# Designing an antibody Fv against cytochrome c

The target is cytochrome c from a Xanthomonadales bacterium.

Target sequence: MPLISPFRLRAQRLGLVAALLLASTSLAAQSVRPDQAIEYRQSVYQVILWNFQPLGAMARGRIPFDRTTFRRHAQRLANLSGHLLEGFPEGSDSGAETAAKAEIWENWADFESKMNDFRKASRELAVASRTEDFEALKTRFGAVGGTCKACHDSYKID

Starting Fv, numbered sequentially along each chain: VH: EVKLVESGGGLVKPGGSLKLSCAASGFTSKDYLISWVRQTADKRLEWVASILGDKYAYYSGSVKGRFTISRDIARNILYLQMSSLRSEDTAMYYCARLPFLGSSDDHWGQGTLVTVSS VL: DVVVTQTPLSLPVSLGDQASISCRSSEVLNIFSFFSEYEWYLQKPGQSPKLLIYKASDRAPGVPDRFSGSGSGTDFTLKISRVEAEDLGVYYCFDDNMFSPKFGGGTKLEIK

Predicted starting complex, target first:
Amino acid sequence: MPLISPFRLRAQRLGLVAALLLASTSLAAQSVRPDQAIEYRQSVYQVILWNFQPLGAMARGRIPFDRTTFRRHAQRLANLSGHLLEGFPEGSDSGAETAAKAEIWENWADFESKMNDFRKASRELAVASRTEDFEALKTRFGAVGGTCKACHDSYKID
Amino acid sequence: EVKLVESGGGLVKPGGSLKLSCAASGFTSKDYLISWVRQTADKRLEWVASILGDKYAYYSGSVKGRFTISRDIARNILYLQMSSLRSEDTAMYYCARLPFLGSSDDHWGQGTLVTVSS
Amino acid sequence: DVVVTQTPLSLPVSLGDQASISCRSSEVLNIFSFFSEYEWYLQKPGQSPKLLIYKASDRAPGVPDRFSGSGSGTDFTLKISRVEAEDLGVYYCFDDNMFSPKFGGGTKLEIK
């Protein structure tokens, strides 16, 4: 009777899962390379842009204001704003194509302060989006934009 | 009802300083983007600087580092502090509340003349 | 920085003619390109500029329907379907970027 035991097949599946988990933990222990950090922050910026554009379109009157949609994008923007700083480890001024100026790491305290202004303005917009009227939301959206410009004027290559 | 009145223009030598004022009435200027726009003798218009809310100031590249825009919220007055003035800064300086985020705002002061001459 | 090129610089017309004025904004690769939208102003002698068009194509209050704005991306046009004497003066386009706005060089609309 040449039947294969179902317990052997189950044990092989458990062994494969354990090996995949061990491989995953080994990869997670590796340090972040400069090219990976650059790709990370550029990717976070793309998701920020994706959510920033609809907010801008409503604020400028290009599309009708819809509070549910506005609130959804504002909440995402606030969450994403907390993910940028870790994408700027020391040494990531090079290693791949980047628009980031080396001055970021020479003036880290100022760069961090400008990033925190962005985080604060984004969080305030998200909170305001729940109840404040549209004219107030336009002013708060403008403030978020101002934090973006302040950082880019100092730290982004044209 | 919305009114903007500029003052403080005059004749100044190159390298000098001058402070312009813009008295706002009929609205709370803190709630709006307020801009300085200048017009040279050849009729070109140039955006100079803007202020939004309490602290967000923006400058054209031609004046960044030399000009400072500010606001006295309690008096509803805006300022343009100009330093290291050059002959190319000679212009009529307007204070304005212009379209912002889809508005049709169109409020200009009368202008104040700044002449920078040796 | 954004450069706005406005053409023509001088536009001589006869009353009743159609007039067309063009602006082209340089494209700066940054997130602020999402904020750009165009306005058109008319300045008559001795006056401050007056808004004609905002949001690229919306007429300001009190502006006659013979004025129309159009365009998208970096290219924008103002058309006057039938020029009247009150339309004479200098026209400016304005790239209304929230953070780095720029005027065009101006177009003088004048009688031939």

All structures and binding changes here are computed predictions, not measurements.

## Around CDR-L1

The first round makes the swaps H:Y56->V/L:F32->N (H: and L: mark the heavy and light chains; target residues have no prefix). H:Y56 in CDR-H2 rests on A143 and T147, and L:F32 in CDR-L1 lies against C148, K149 and H152. Is predicted binding preserved, improved or reduced?

Reduced, so the starting design remains the running best. The variant has no reliable pose, but the smaller side chains probably cover less of this target helix.

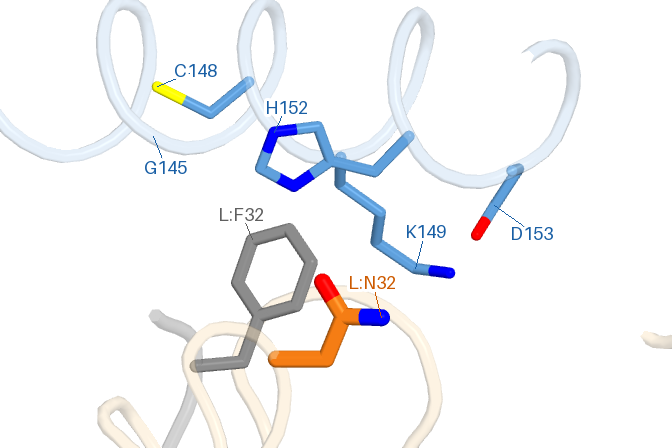
L:F32->N beside C148, K149 and H152, with the old side chain gray, the new one orange and target residues blue. Only one of the repeated predictions is pictured each time, with dashes for its possible hydrogen bonds; the description keeps to bonds found in a majority of the models.

Next comes H:Y32->H/L:F34->L. H:Y32 in CDR-H1 has no lasting target contact, while L:F34 touches L49 and Q53 and has a backbone hydrogen bond with R60. Is this variant predicted to bind more tightly than the running best?

Yes, far more tightly, and both swaps carry forward. L:L34 sits against F52 and Q53, while H:H32 still makes no steady contact. Backbone hydrogen bonds form from H:D31 to T139 and H:F100 to K138, although L:I31 leaves C148 and H152, and both L:L34 and L:F35 lack the earlier bonds to R60. The heavy chain may settle more snugly, but neither swap can be credited alone.

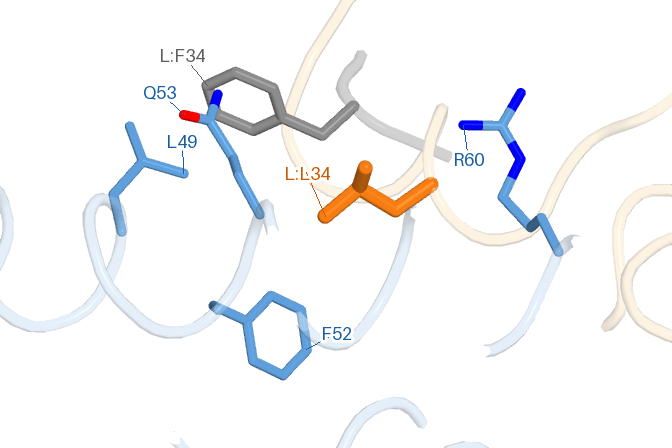
L:F34->L with L49, F52, Q53 and R60.

L:F32->L/L:S33->K/L:S36->G stays within CDR-L1. The phenylalanine spans C148, K149 and H152, and both serines only graze R60. Is the variant a predicted improvement over the running best?

No, it is a step backward. L:L32 reaches only K149, and L:K33 still just brushes R60. L:G36 gains a backbone hydrogen bond with R60, but H:F100 loses its bond to K138. Leucine may be too small to replace the ring's broad face.

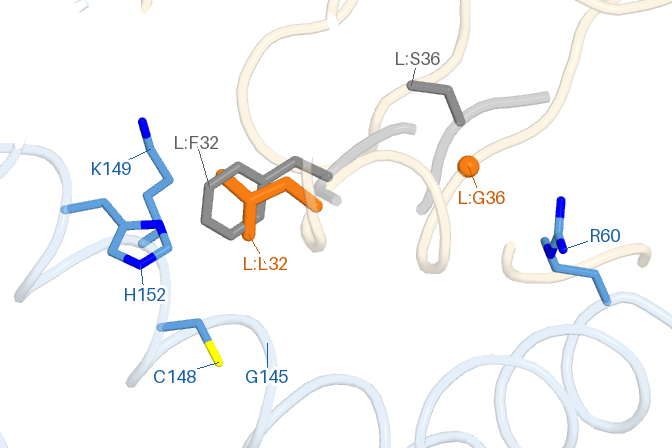
L:F32->L/L:S36->G with R60, C148, K149 and H152.

## Around CDR-H3 and CDR-H1

In CDR-H3, H:F100 and H:L101 both form backbone hydrogen bonds with K138, and the leucine nestles among A59, R60 and K138. L:L34 touches F52 and Q53. Is H:F100->I/H:L101->Q/L:L34->Y likely to harm binding?

Yes, the predicted harm is large, and no dependable pose emerges. Polar glutamine may be poorly suited to the leucine's niche, though either of the other swaps could contribute.

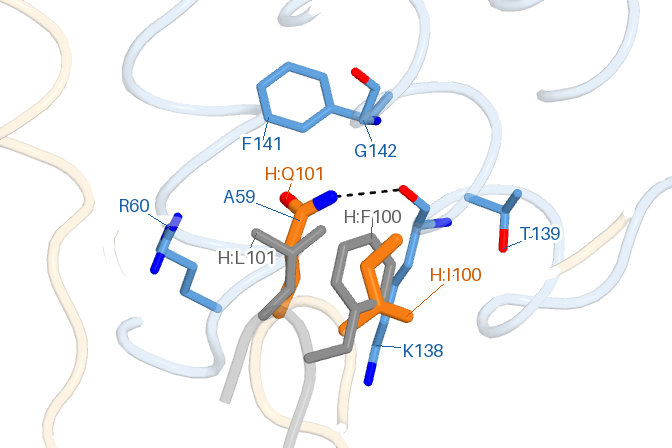
H:F100->I/H:L101->Q near A59, R60, K138 and T139.

The single swap H:K30->D reverses a charge in CDR-H1, at a position with no steady target contact. Does modelled binding hold, rise or fall?

It falls sharply. The aspartate makes no steady contact either, and H:F100 loses its backbone hydrogen bond with K138. The contacts do little to explain so large a drop; an indirect effect on loop shape or electrostatics is possible.

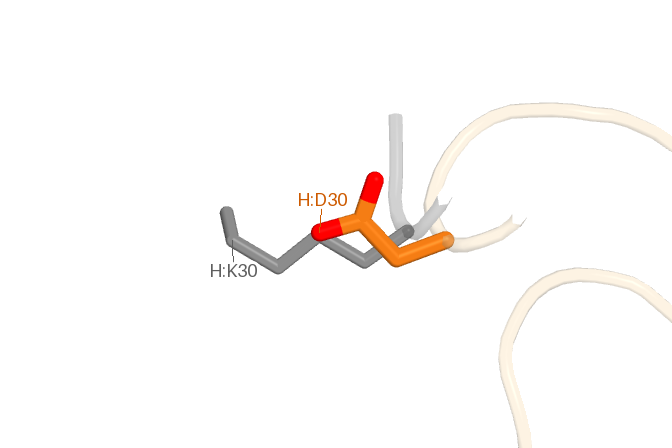
H:K30->D, with no target residue near enough to draw.

## CDR-L1 and CDR-L3

L:F32->E/L:M98->K replaces the ring on C148, K149 and H152, along with the CDR-L3 methionine that touches G142. Should we expect tighter binding than with the running best?

No, predicted binding is much weaker, and the Fv cannot be placed with confidence. Glutamate could in principle pair with K149, but burying charged groups strips away their water, a cost that may go unpaid at either position.

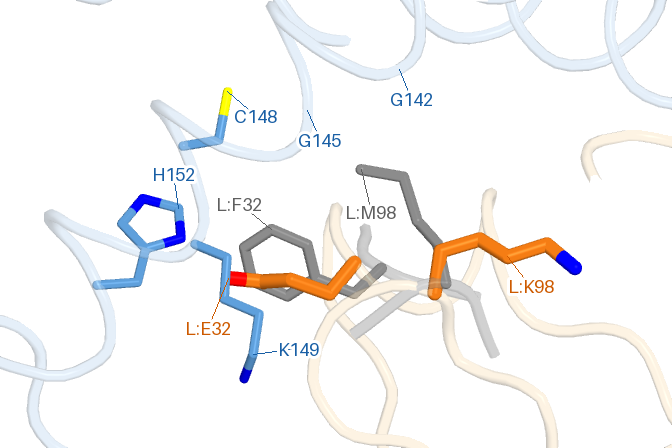
L:F32->E/L:M98->K beside G142, C148, K149 and H152.

Three phenylalanines change in L:F32->D/L:F35->Y/L:F99->Y. L:F32 covers C148, K149 and H152; L:F35 meets F52, F141 and G145; and L:F99 in CDR-L3 lies over G145, G146 and K149. Does the prediction put this variant ahead of the running best?

No, it falls far behind, with no trustworthy pose. Helical glycines leave flat surfaces that suit nonpolar rings, so the added hydroxyls may fit poorly. Losing the L:F32 ring could matter as much.

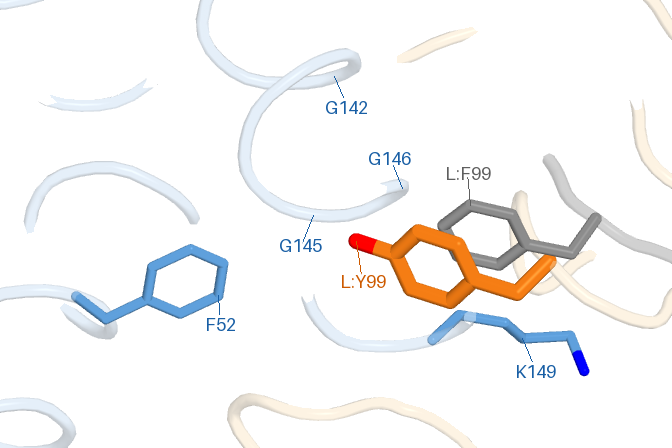
L:F99->Y with G142, G145, G146 and K149.

L:F35->L alters only the ring that meets F52, F141 and G145. Is this swap likely to be harmful to binding?

Yes, it is predicted to be very harmful. The leucine touches F52, G56 and F141 and forms backbone hydrogen bonds with R60 and R62, but the Fv shifts. Despite new bonds to G142 and K149, the heavy chain loses its backbone bonds to K138 and T139, and L:D1 approaches the like-charged D158. The ring probably helps set the orientation of the whole Fv.

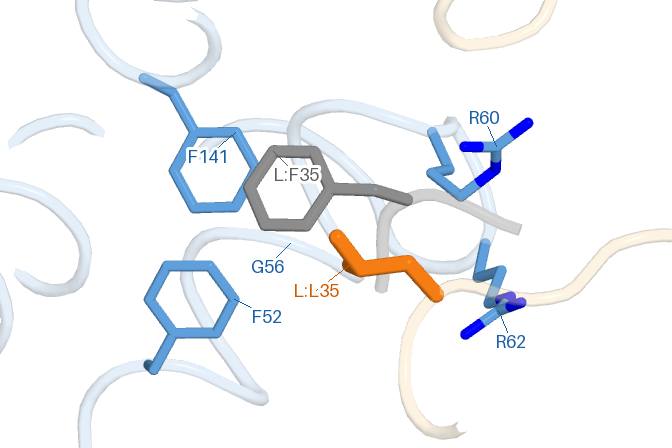
L:F35->L with F52, G56, R60, R62 and F141, the old binder overlaid on the new pose.

## CDR-H3 and CDR-H2

H:L101->W/H:G102->F/H:S103->I enlarges three consecutive CDR-H3 residues. The leucine contacts A59, R60 and K138, the glycine skims R60, and the serine skims K138. Is computed binding preserved, improved or reduced?

Greatly reduced, and the pose is uncertain. The space beside R60 and K138 may be too tight for so much bulk, and the loop may also need glycine's flexibility.

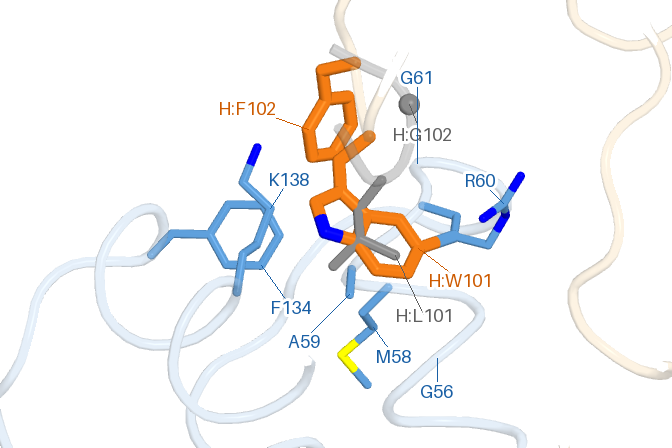
H:L101->W/H:G102->F near A59, R60, F134 and K138.

The next round is H:L52->R/H:F100->I/L:F99->W. H:L52 in CDR-H2 touches T139 and G142, H:F100 has its backbone bond with K138, and L:F99 covers G145, G146 and K149. Does the variant bind more tightly than the running best in the prediction?

No, less tightly. H:R52 keeps only T139, and H:I100 has no steady contact. In a shifted pose, L:W99 lies against F52, F141, G142 and G145 and hydrogen-bonds to the G142 backbone. L:L34 leaves F52 and L:F35 leaves G145, suggesting that the larger ring displaces its neighbors.

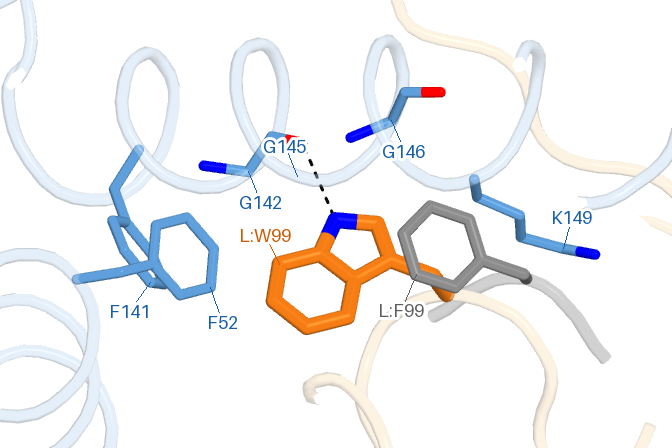
L:F99->W among F52, F141, G142, G145 and K149.

H:G53->L adds a side chain in CDR-H2, where glycine has no lasting target contact. Is it an improvement in predicted binding over the running best?

Yes, an improvement, and the swap carries forward. H:L53 rests on T139, while H:D31 reaches A136 and H:H32 reaches E135. The leucine probably fills unused space beside the helix. That apparently outweighs some lost light-chain contacts, including the salt bridge from L:E37 to R62, and the approach of H:D105 to the like-charged E135.

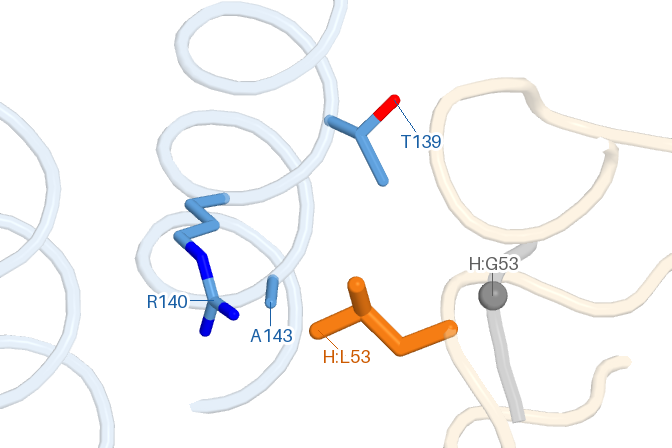
H:G53->L beside T139, R140 and A143.

H:A57->K/L:L29->P/L:D96->N alters CDR-H2, CDR-L1 and CDR-L3 at positions that make no steady contact with the target. Is it likely to hurt binding?

No, it is predicted to help, and all three swaps join the running best. The new residues make no steady contact either. However, H:K55 leaves the like-charged K120 and forms a salt bridge with D117, and L:E37 regains R62, while H:D31 slips off A136. Better charge pairing may explain the gain, though the swap responsible is unknown.

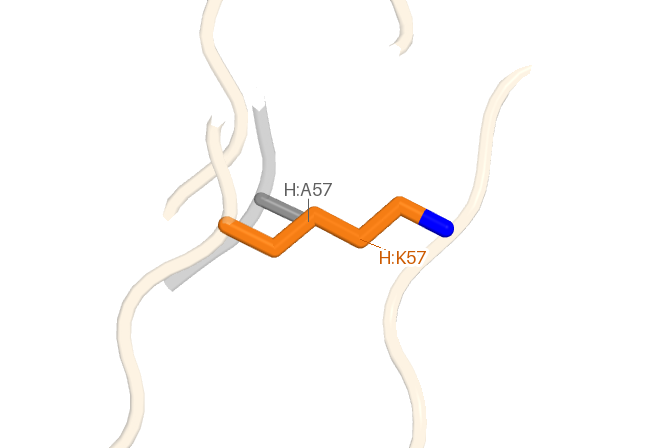
H:A57->K, with no target residue within drawing range.

## Along the helix from F141 to H152

In H:Y58->L/L:F35->I/L:F99->Y, the outgoing CDR-H2 tyrosine only brushes G146. L:F35 meets F52, F141 and G145, and L:F99 covers G145, G146 and K149. Is modelled binding maintained, strengthened or weakened?

Weakened. H:L58 reaches K149, L:Y99 adds hydrogen bonds with G142 and K149, and H:K64 pairs with D153. Yet L:I35 keeps only F141, L:L34 loses its packing against F52 and R60, and H:D31 loses its bond to T139. Poorer packing around F52 may outweigh the new polar contacts.

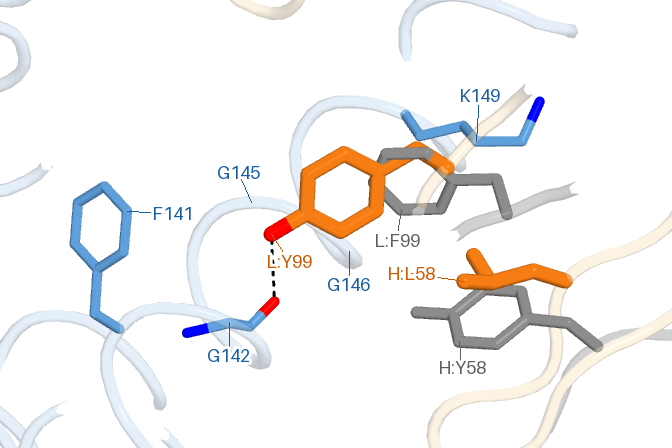
H:Y58->L/L:F99->Y with G142, G145, G146 and K149.

L:I31->Y/L:F32->Y/L:S36->A returns to CDR-L1. The isoleucine touches L49, the phenylalanine spans C148, K149 and H152, and the serine grazes R60. Is the variant expected to bind more tightly than the running best?

No, predicted binding is far weaker. Both tyrosines hydrogen-bond to H152, L:Y32 also bonds to the C148 backbone, and L:A36 still hardly reaches R60. Meanwhile L:Y31 leaves L49, L:E37 loses its salt bridge with R62, and H:K55 nears K120 again. The new hydrogen bonds may not repay the lost nonpolar contact and poorer charge pairing.

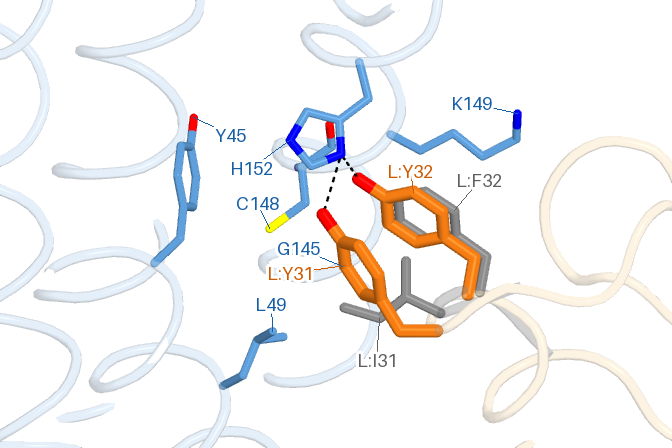
L:I31->Y/L:F32->Y with L49, C148, K149 and H152.

## The whole interface

The overall best design carries H:Y32->H/H:G53->L/H:A57->K/L:L29->P/L:F34->L/L:D96->N. It is predicted to bind far better than the start, with a confidently modelled interface.

Final sequence: VH: EVKLVESGGGLVKPGGSLKLSCAASGFTSKDHLISWVRQTADKRLEWVASILLDKYKYYSGSVKGRFTISRDIARNILYLQMSSLRSEDTAMYYCARLPFLGSSDDHWGQGTLVTVSS VL: DVVVTQTPLSLPVSLGDQASISCRSSEVPNIFSLFSEYEWYLQKPGQSPKLLIYKASDRAPGVPDRFSGSGSGTDFTLKISRVEAEDLGVYYCFDNNMFSPKFGGGTKLEIK

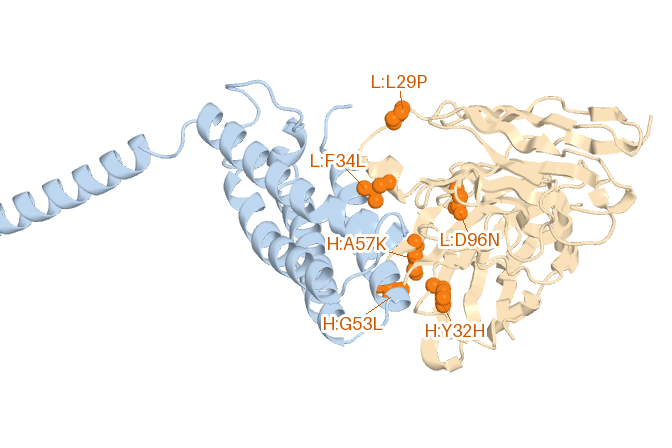
The final complex, with the target pale blue, the binder pale orange and side chains that differ from the start as orange spheres.

The predictions favor three light-chain phenylalanines: L:F35 against F52, F141 and G145, L:F99 over G145, G146 and K149, and L:F32 against C148, K149 and H152. The evidence is clearest for L:F35, the only one also changed alone.

Around these rings they favor leucines: L:L34 by F52, H:L52 and H:L53 by T139, and H:L101 among A59, R60 and K138. Backbone hydrogen bonds with K138 and T139 and complementary charges complete the interface, with acidic L:E37 facing R60 and R62 and basic H:K55 facing D117.

They disfavor aspartate in place of H:K30 and, judging mostly from combined swaps, a bulkier CDR-H3 or aliphatic, polar or larger replacements for the three rings. Extra hydrogen bonds appear to be a poor trade when they disturb the nonpolar packing.